# Mutating a minibinder against a clostridial stress responsive protein

The starting design was an 83-residue helical minibinder set against a largely helical patch of a stress responsive protein from Clostridia.

Target sequence: MLKHIVLYKLNEEGLKNLDKIKNNFLSMRGKIDGLLSVECGADVLKSERSFDFALVCEFENLESFKAYKTHPVHLPVKEYMHTVVESSKSCDFIE

Starting design: QNSKEAVRNVFRFLISLYEKDPKAHDRIAAMIMEMHENGGKGAREAAKEVLRVAKKYGFTPFDSMSVEEMEQTLLNFARFHFQ

Co-folded model of the target and the binder:
């Protein structure tokens, strides 16, 4: 099982549209083979080291994760994120 | 900003291509992913194929783009999309 974690810093438009970002990610649930879970949300601590929004996905394996990157359900979600992300960091691990 | 819109148009192209020709979509998406995994090697070949297929299926936002502009656009797209 592969865990995909992304931390985002958002521009001003993204910070005004946190619910849209969340709903876009959650809309992928049940629509992509091998995508086992989607969890996400806006940061609530707002500390110096905080990011603005987190995405946590679980995939069956690396093959499922690679297929997700170009999946037609994921692409519109990523297109919107492109307009609102300032920077991101990720960690992808197998447990 | 023009480069940001170009990257956004790669997403739109891939989305629309899947509806018209899913096999072409999968092949082009794989070319771009492979380019990224190989440090940008193959970017010119991927750019030529994107422009050829875009013209074949009438994706007009790319009509004025050179191969060189598309190369840079695909590298920028991959940097954002594939980390």
């Amino acid at each position: 099982m592969l865990k995909h974690i992304v931390l985002y810093k958002l521009n001003e438009e993204g910070l005004k549209n946190l619910d849209k970002i969340k709903n876009n990610f959650l809309s992928m649930r049940g629509k992509i083979d091998g995508l086992l879970s989607v969890e996400c949300g806006a940061d609530v601590l707002k500390s110096e080291r905080s990011f603005d929004f987190a995405l946590v996905c679980e995939f069956e394996n690396l093959e499922s994760f690679k297929a997700y990157k170009t999946h037609p359900v994921h692409l519109p979600v990523k297109e919107y994120m492109h307009t609102v992300v300032e920077s991101s960091k990720s960690c992808d691990f197998i447990e | 900003q023009n480069s940001k819109e170009a990257v956004r148009n790669v997403f739109r192209f891939l989305i629309s291509l899947y509806e018209k020709d899913p096999k072409a979509h999968d092949r082009i998406a794989a070319m771009i992913m492979e380019m990224h995994e190989n440090g940008g090697k193959g970017a010119r070949e991927a750019a030529k194929e994107v422009l050829r297929v875009a013209k074949k299926y009438g994706f007009t936002p790319f009509d004025s783009m050179s191969v060189e502009e598309m190369e840079q656009t695909l590298l920028n797209f991959a940097r954002f999309h594939f980390q």

The binder's helix 1 lay along the target's P72 to T83, with binder F11 and I15 against target L75, and binder R8 and R12 forming salt bridges with target E79. Helix 2 reached the target's T70, while helix 4 spanned its K69, K78, M81 and H82. All structures here, and every gain or loss in binding, came from computation rather than experiment.

Each round mutated the binder's parent sequence, meaning the best design so far, and was compared with it.

## Round 1: V7→S + E37→Q

This pair was predicted to weaken binding greatly and was dropped. Serine still met the target's H82, but offered less nonpolar surface than valine. In helix 2, E37 had grazed the target's K66, whereas neutral glutamine held no lasting contact. Either loss could have mattered.

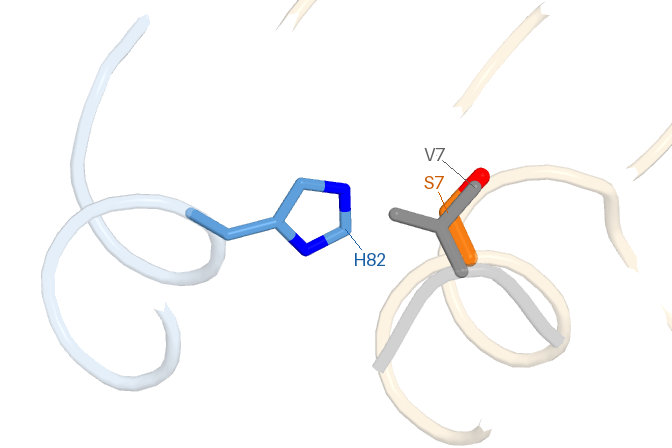
V7→S beside target H82, with the old side chain gray, the new one orange and target residues blue. Throughout, dashed lines are the polar contacts of just the one model drawn; the text counts only contacts that most of the models share.

## Round 2: H25→F + M33→Q

The resulting design was expected to be a stronger binder and became the parent sequence. H25 had hydrogen-bonded to the backbone of target T70; phenylalanine instead rested on target L75, a natural partner for a nonpolar ring. M33 had brushed the target's K66, K69 and T70, and glutamine brushed only K66. The new packing was a plausible cause, though the mutations were not separated.

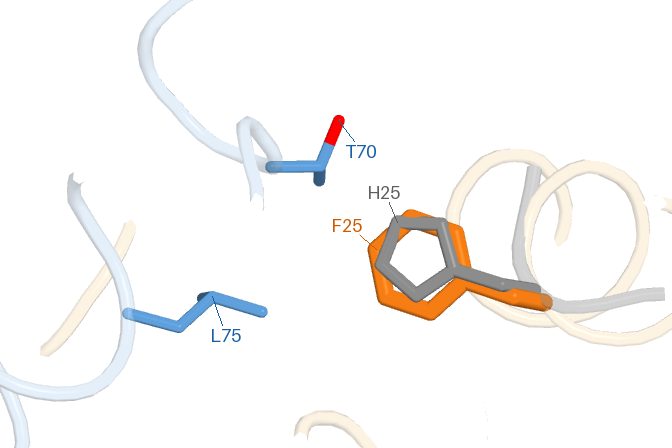
H25→F near target T70 and L75.

## Round 3: I32→L + H81→Q

Predicted binding stayed about the same, so the parent sequence was retained. Binder position 32 made no steady contact with either side chain. Q81 kept hydrogen bonds to the target's K69 and K78 but lost histidine's side-chain contacts with K78, while binder F25 gained target P72.

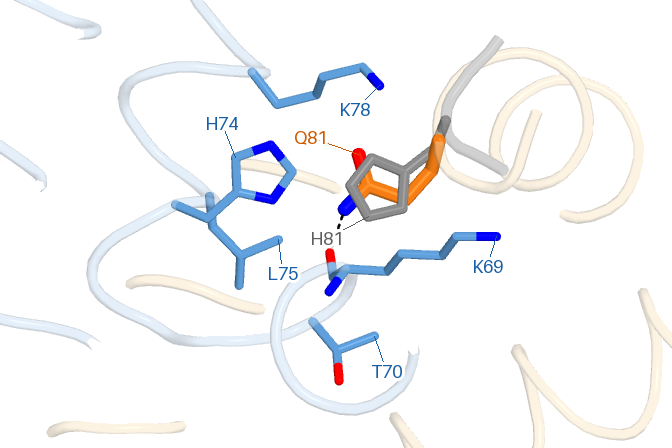
H81→Q among target K69, L75 and K78.

## Round 4: K4→S + I15→K + F80→H

Together these were predicted to impair binding severely and were discarded. In the parent sequence, K4 had leaned on the target's H82 and T83, I15 on its L75 and P76, and F80 on its K78 and H82. The variant could not be placed reliably on the target, leaving its contacts unknown.

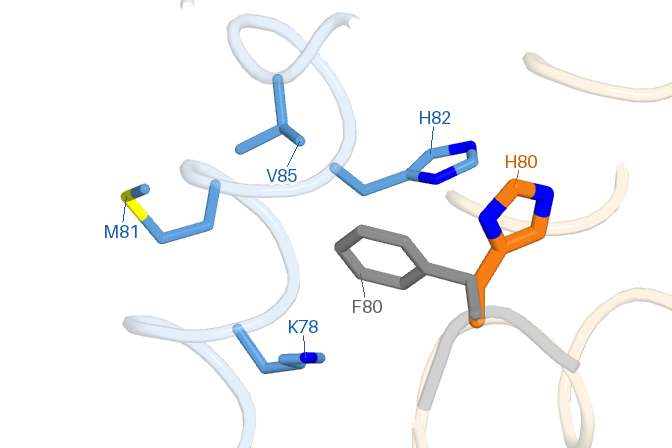
F80→H near target K78, M81 and H82.

## Round 5: R12→N + I15→T + F80→L

A far weaker binder was expected from this combination, and it was set aside. Asparagine could not supply R12's charge to target E79, threonine made binder position 15 more polar, and leucine removed the ring at 80. With no trustworthy model of the complex, the damage could not be apportioned.

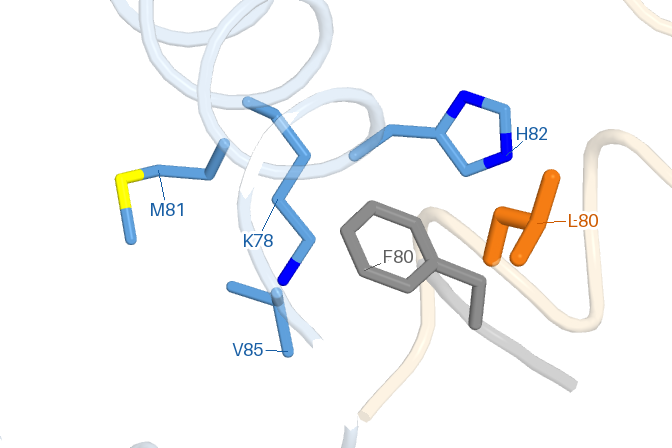
F80→L near target K78, M81 and H82.

## Round 6: H81→N

This single mutation was predicted to improve binding greatly and joined the parent sequence. Asparagine kept the hydrogen bond to the backbone of target K69 but gave up histidine's contacts with target K78. Elsewhere, binder E37 formed a salt bridge with target K66, and the backbone of binder Q83 bonded to target K69. The smaller side chain may have let the surrounding region settle more favorably.

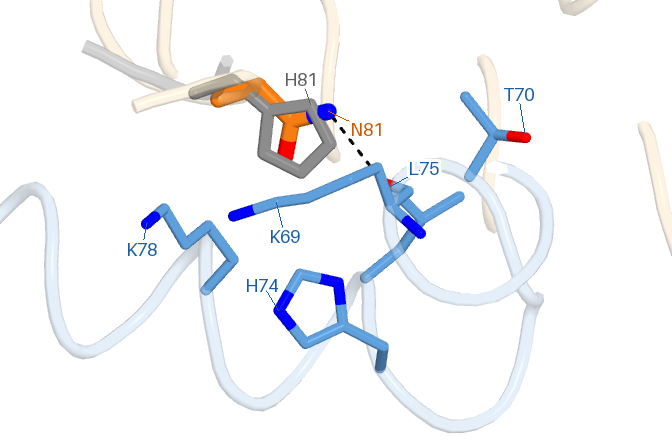
H81→N among target K69, L75 and K78.

## Round 7: I15→F + F82→Q

The pair was predicted to weaken binding sharply and was not kept. F15 lay against the target's P72 and P76, losing isoleucine's hold on L75. Q82 gained a hydrogen bond to target K69 but lost phenylalanine's packing on target T70. Binder F11 also left target H82, and the backbone bond of binder Q83 moved from target K69 to K78, suggesting a shifted fit.

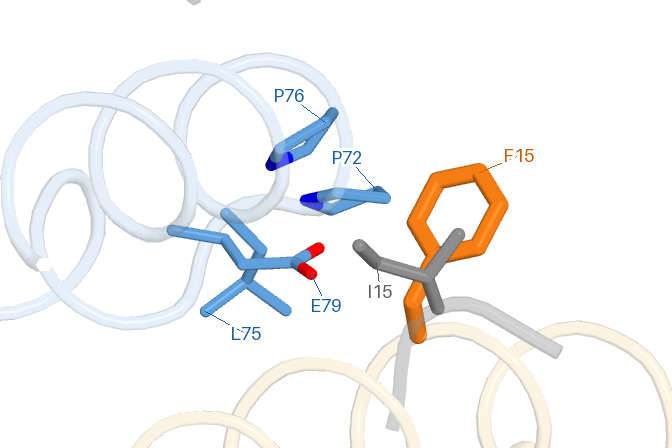
I15→F near target P72, L75 and P76.

## Round 8: R8→L + E37→N

This variant was expected to be a much weaker binder and was rejected. L8 still touched the target's E79 and T83 and added H82, but could not reproduce arginine's salt bridge with E79. N37 lost the bridge to target K66, and binder F11 slipped off target H82. Nonpolar contact apparently could not replace the charge pairing.

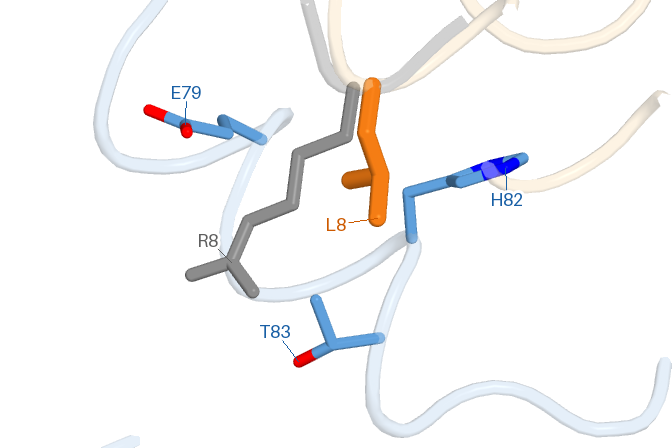
R8→L beside target E79, H82 and T83.

## Round 9: V7→A + F11→Y

These mutations were predicted to impair binding, and the parent sequence stood. Alanine still reached the target's H82, though with a smaller side chain than valine. Tyrosine retained phenylalanine's contacts with target L75, K78 and E79, but not H82. Both changes thus thinned the cover over that histidine.

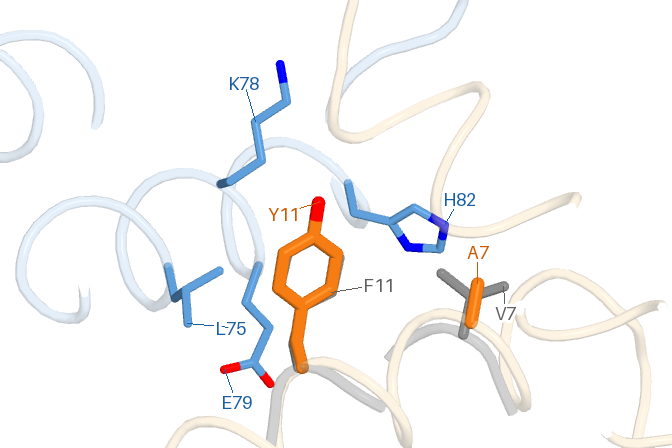
F11→Y and V7→A near target L75, K78, E79 and H82.

## Round 10: R12→L + I15→F + N81→T

Binding was predicted to weaken substantially, so none was carried forward. L12 lost the salt bridge to target E79, and T81 only skimmed the target, without asparagine's bond to its K69 backbone. F15 kept target L75 and P76 and added E79, while binder R8 left target T83. The lost polar interactions may have outweighed the ring's added contact.

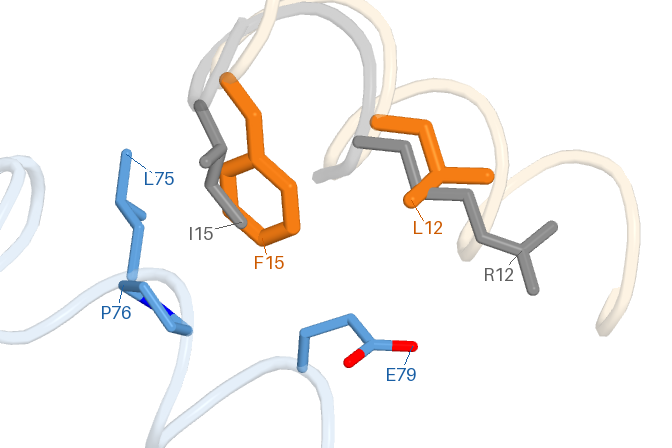
I15→F and R12→L near target L75, P76 and E79.

## Round 11: E34→R

The charge reversal left predicted binding essentially unchanged and was not adopted. Neither side chain at this helix 2 position engaged the target steadily, which probably explained the tolerance.

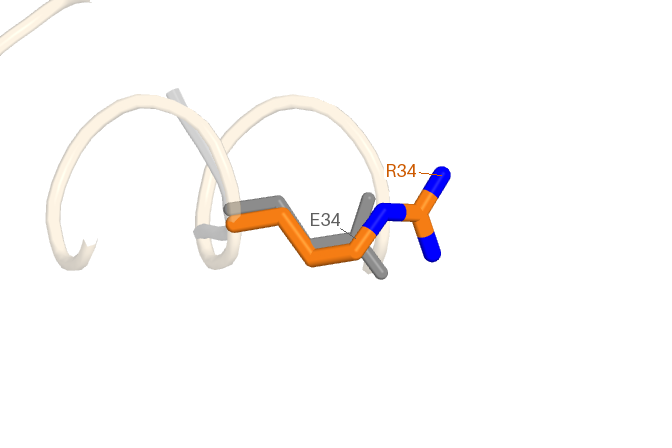
E34→R, with no target residue close enough to draw.

## Round 12: I15→K

Lysine here was predicted to impair binding, so isoleucine stayed. I15 had covered the target's L75 and P76, whereas K15 found no stable partner, although binder L14 picked up target L75. A flexible, charged side chain seemed poorly suited to this nonpolar patch.

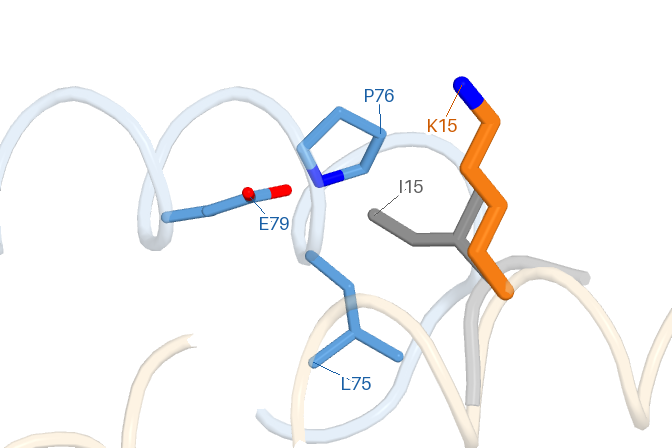
I15→K near target L75, P76 and E79.

## Round 13: I15→V + Q33→E + Q83→M

The triple mutant was expected to be a weaker binder and was passed over. Valine preserved the contacts with target L75 and P76, and binder L14 gained L75, but binder F11 lost target H82. Q33, by now bonded to the backbone of target K66, became a glutamate that only grazed that lysine. M83 lacked the backbone bond to target K69. No single cause stood out.

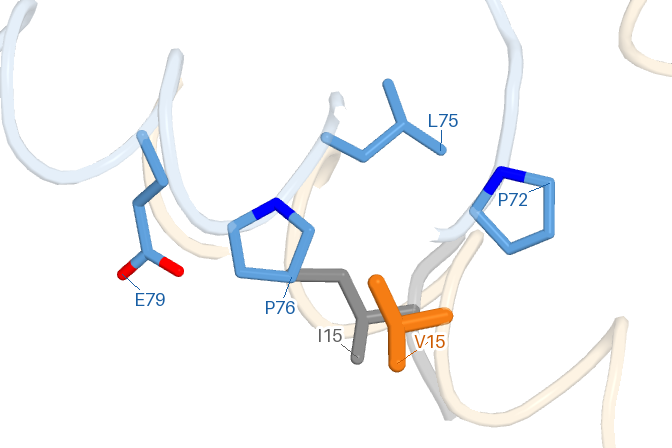
I15→V near target P72, L75 and P76.

## Round 14: I15→G

Removing the side chain was predicted to weaken binding, and isoleucine was again retained. Glycine lost target L75 and P76, and the backbone bond from binder Q83 to target K69 disappeared. As with lysine, binder L14 reached target L75, apparently without making up the loss. Glycine also tends to destabilize helices.

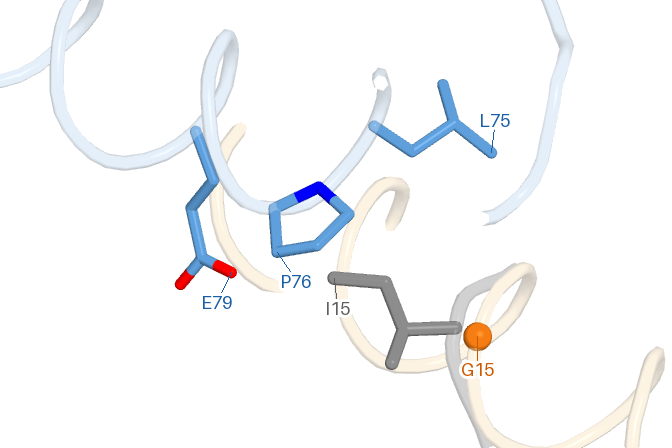
I15→G near target L75, P76 and E79.

## Round 15: F11→Y

On its own, this mutation was predicted to preserve binding, and the parent sequence remained. Tyrosine again held the target's L75, K78 and E79 while missing H82. That tolerance suggested that V7→A, alone or in concert with tyrosine, caused the decline in round 9.

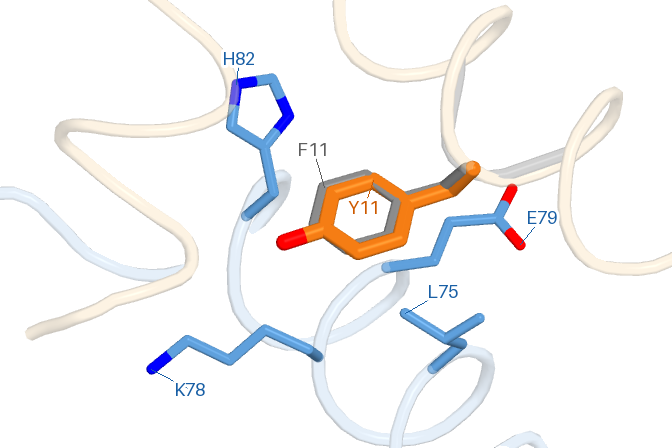
F11→Y among target L75, K78, E79 and H82.

## Round 16: V7→A + E37→S + F82→L

A weaker binder was expected here, and the set was dropped. A7 scarcely reached target H82, S37 lost the salt bridge to target K66, and L82 kept target K69 but not T70. Binder F80 also came away from the target's K78, M81 and H82. New contacts from binder R8, I15 and Q33 evidently did not compensate.

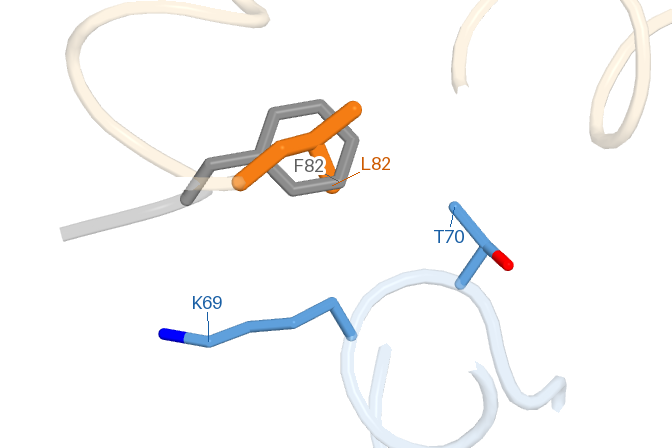
F82→L beside target K69 and T70.

## Round 17: N2→S + K41→R + N81→L

These mutations were predicted to strengthen binding, and all entered the parent sequence. Binder loop positions 2 and 41 had no steady target contact before or after. L81 traded asparagine's hydrogen bond for packing against the target's K69, L75 and K78. Lysine's long hydrocarbon stem can suit a leucine, making N81→L the likeliest contributor, though it was not tested alone.

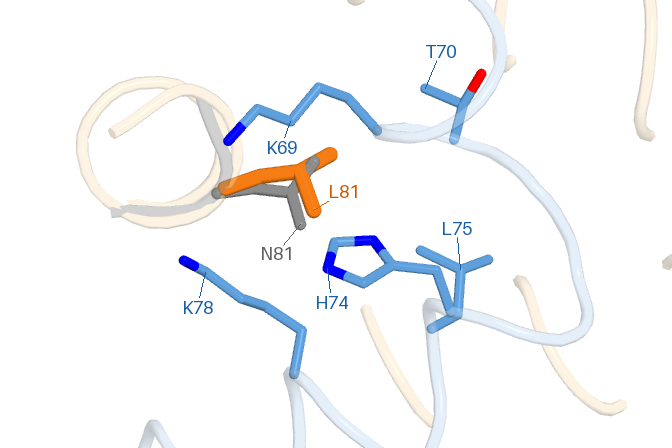
N81→L among target K69, L75 and K78.

## Round 18: F25→V

Valine was predicted to impair binding, so phenylalanine stayed. F25 had spanned the target's P72 and L75, which the shorter side chain no longer engaged. Binder L81 lost target L75 and K78, and binder F82 lost target T70, despite new contacts from binder F80 and the L81 backbone. The ring seemed to support its neighbors' packing as well as its own.

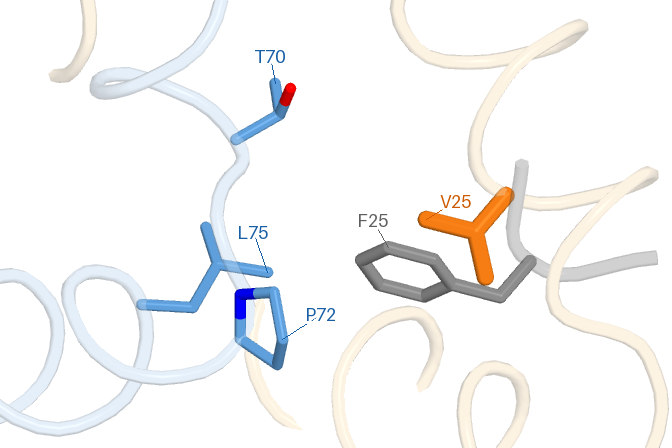
F25→V near target T70, P72 and L75.

## Round 19: K4→R + A29→Y

This pair was predicted to weaken binding drastically and was discarded. R4 kept lysine's contact with target H82 and added a hydrogen bond to its backbone. Y29 extended alanine's contact with target T70 to L75. However, binder L81 lost target K69 and L75, and binder E37 lost its bridge to target K66. The bulky tyrosine may have crowded them out of position.

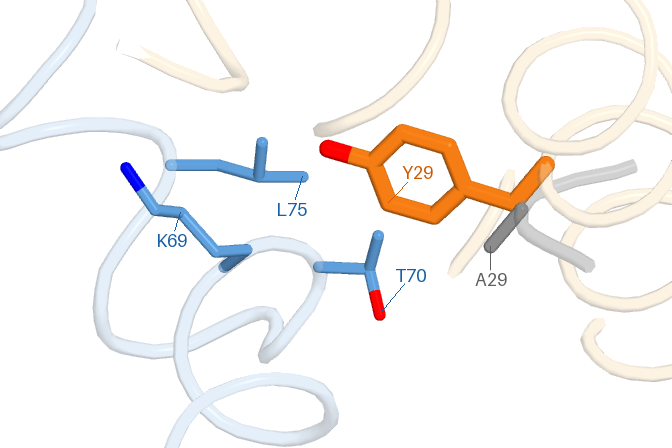
A29→Y near target K69, T70 and L75.

## The resulting design

The best design came from round 17 and differed from the start by N2→S + H25→F + M33→Q + K41→R + H81→L, with position 81 having passed through asparagine. It was expected to be a far stronger binder than the starting design, and its interface was modelled with confidence.

Final sequence: QSSKEAVRNVFRFLISLYEKDPKAFDRIAAMIQEMHENGGRGAREAAKEVLRVAKKYGFTPFDSMSVEEMEQTLLNFARFLFQ

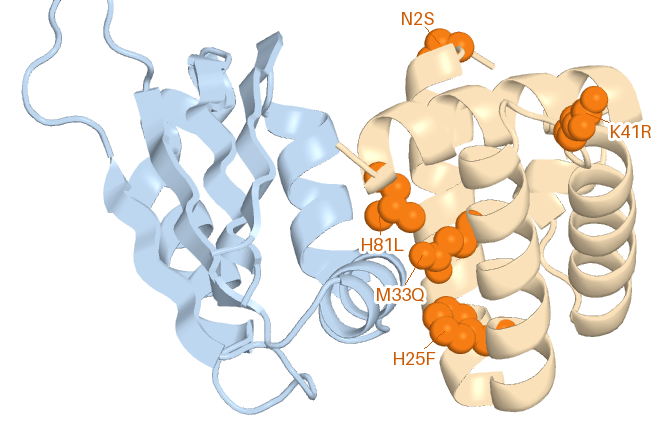
The final complex, with the target pale blue, the binder pale orange and the side chains that differ from the start as orange spheres.

## What the predictions favored

The predictions favored nonpolar cover around the target's L75, supplied by binder F11, I15, F25 and L81. Position 11 accepted either phenylalanine or tyrosine, position 15 preferred isoleucine to lysine or glycine, and position 25 preferred phenylalanine to valine. At 81, asparagine clearly surpassed histidine, and the best design carried leucine.

Around this core, the favored binder kept V7 and F80 against target H82, F82 against target K69 and T70, and a small A29 beside target T70. It also matched charges, with R8 and R12 facing target E79 and E37 facing target K66. These preferences were less certain, because each position was changed only alongside others.

The changes to avoid, by these predictions, were removing those charges, shrinking the nonpolar contact residues or making them polar, and probably adding bulk at binder position 29. A new contact was no guarantee of better predicted binding when established ones were lost with it.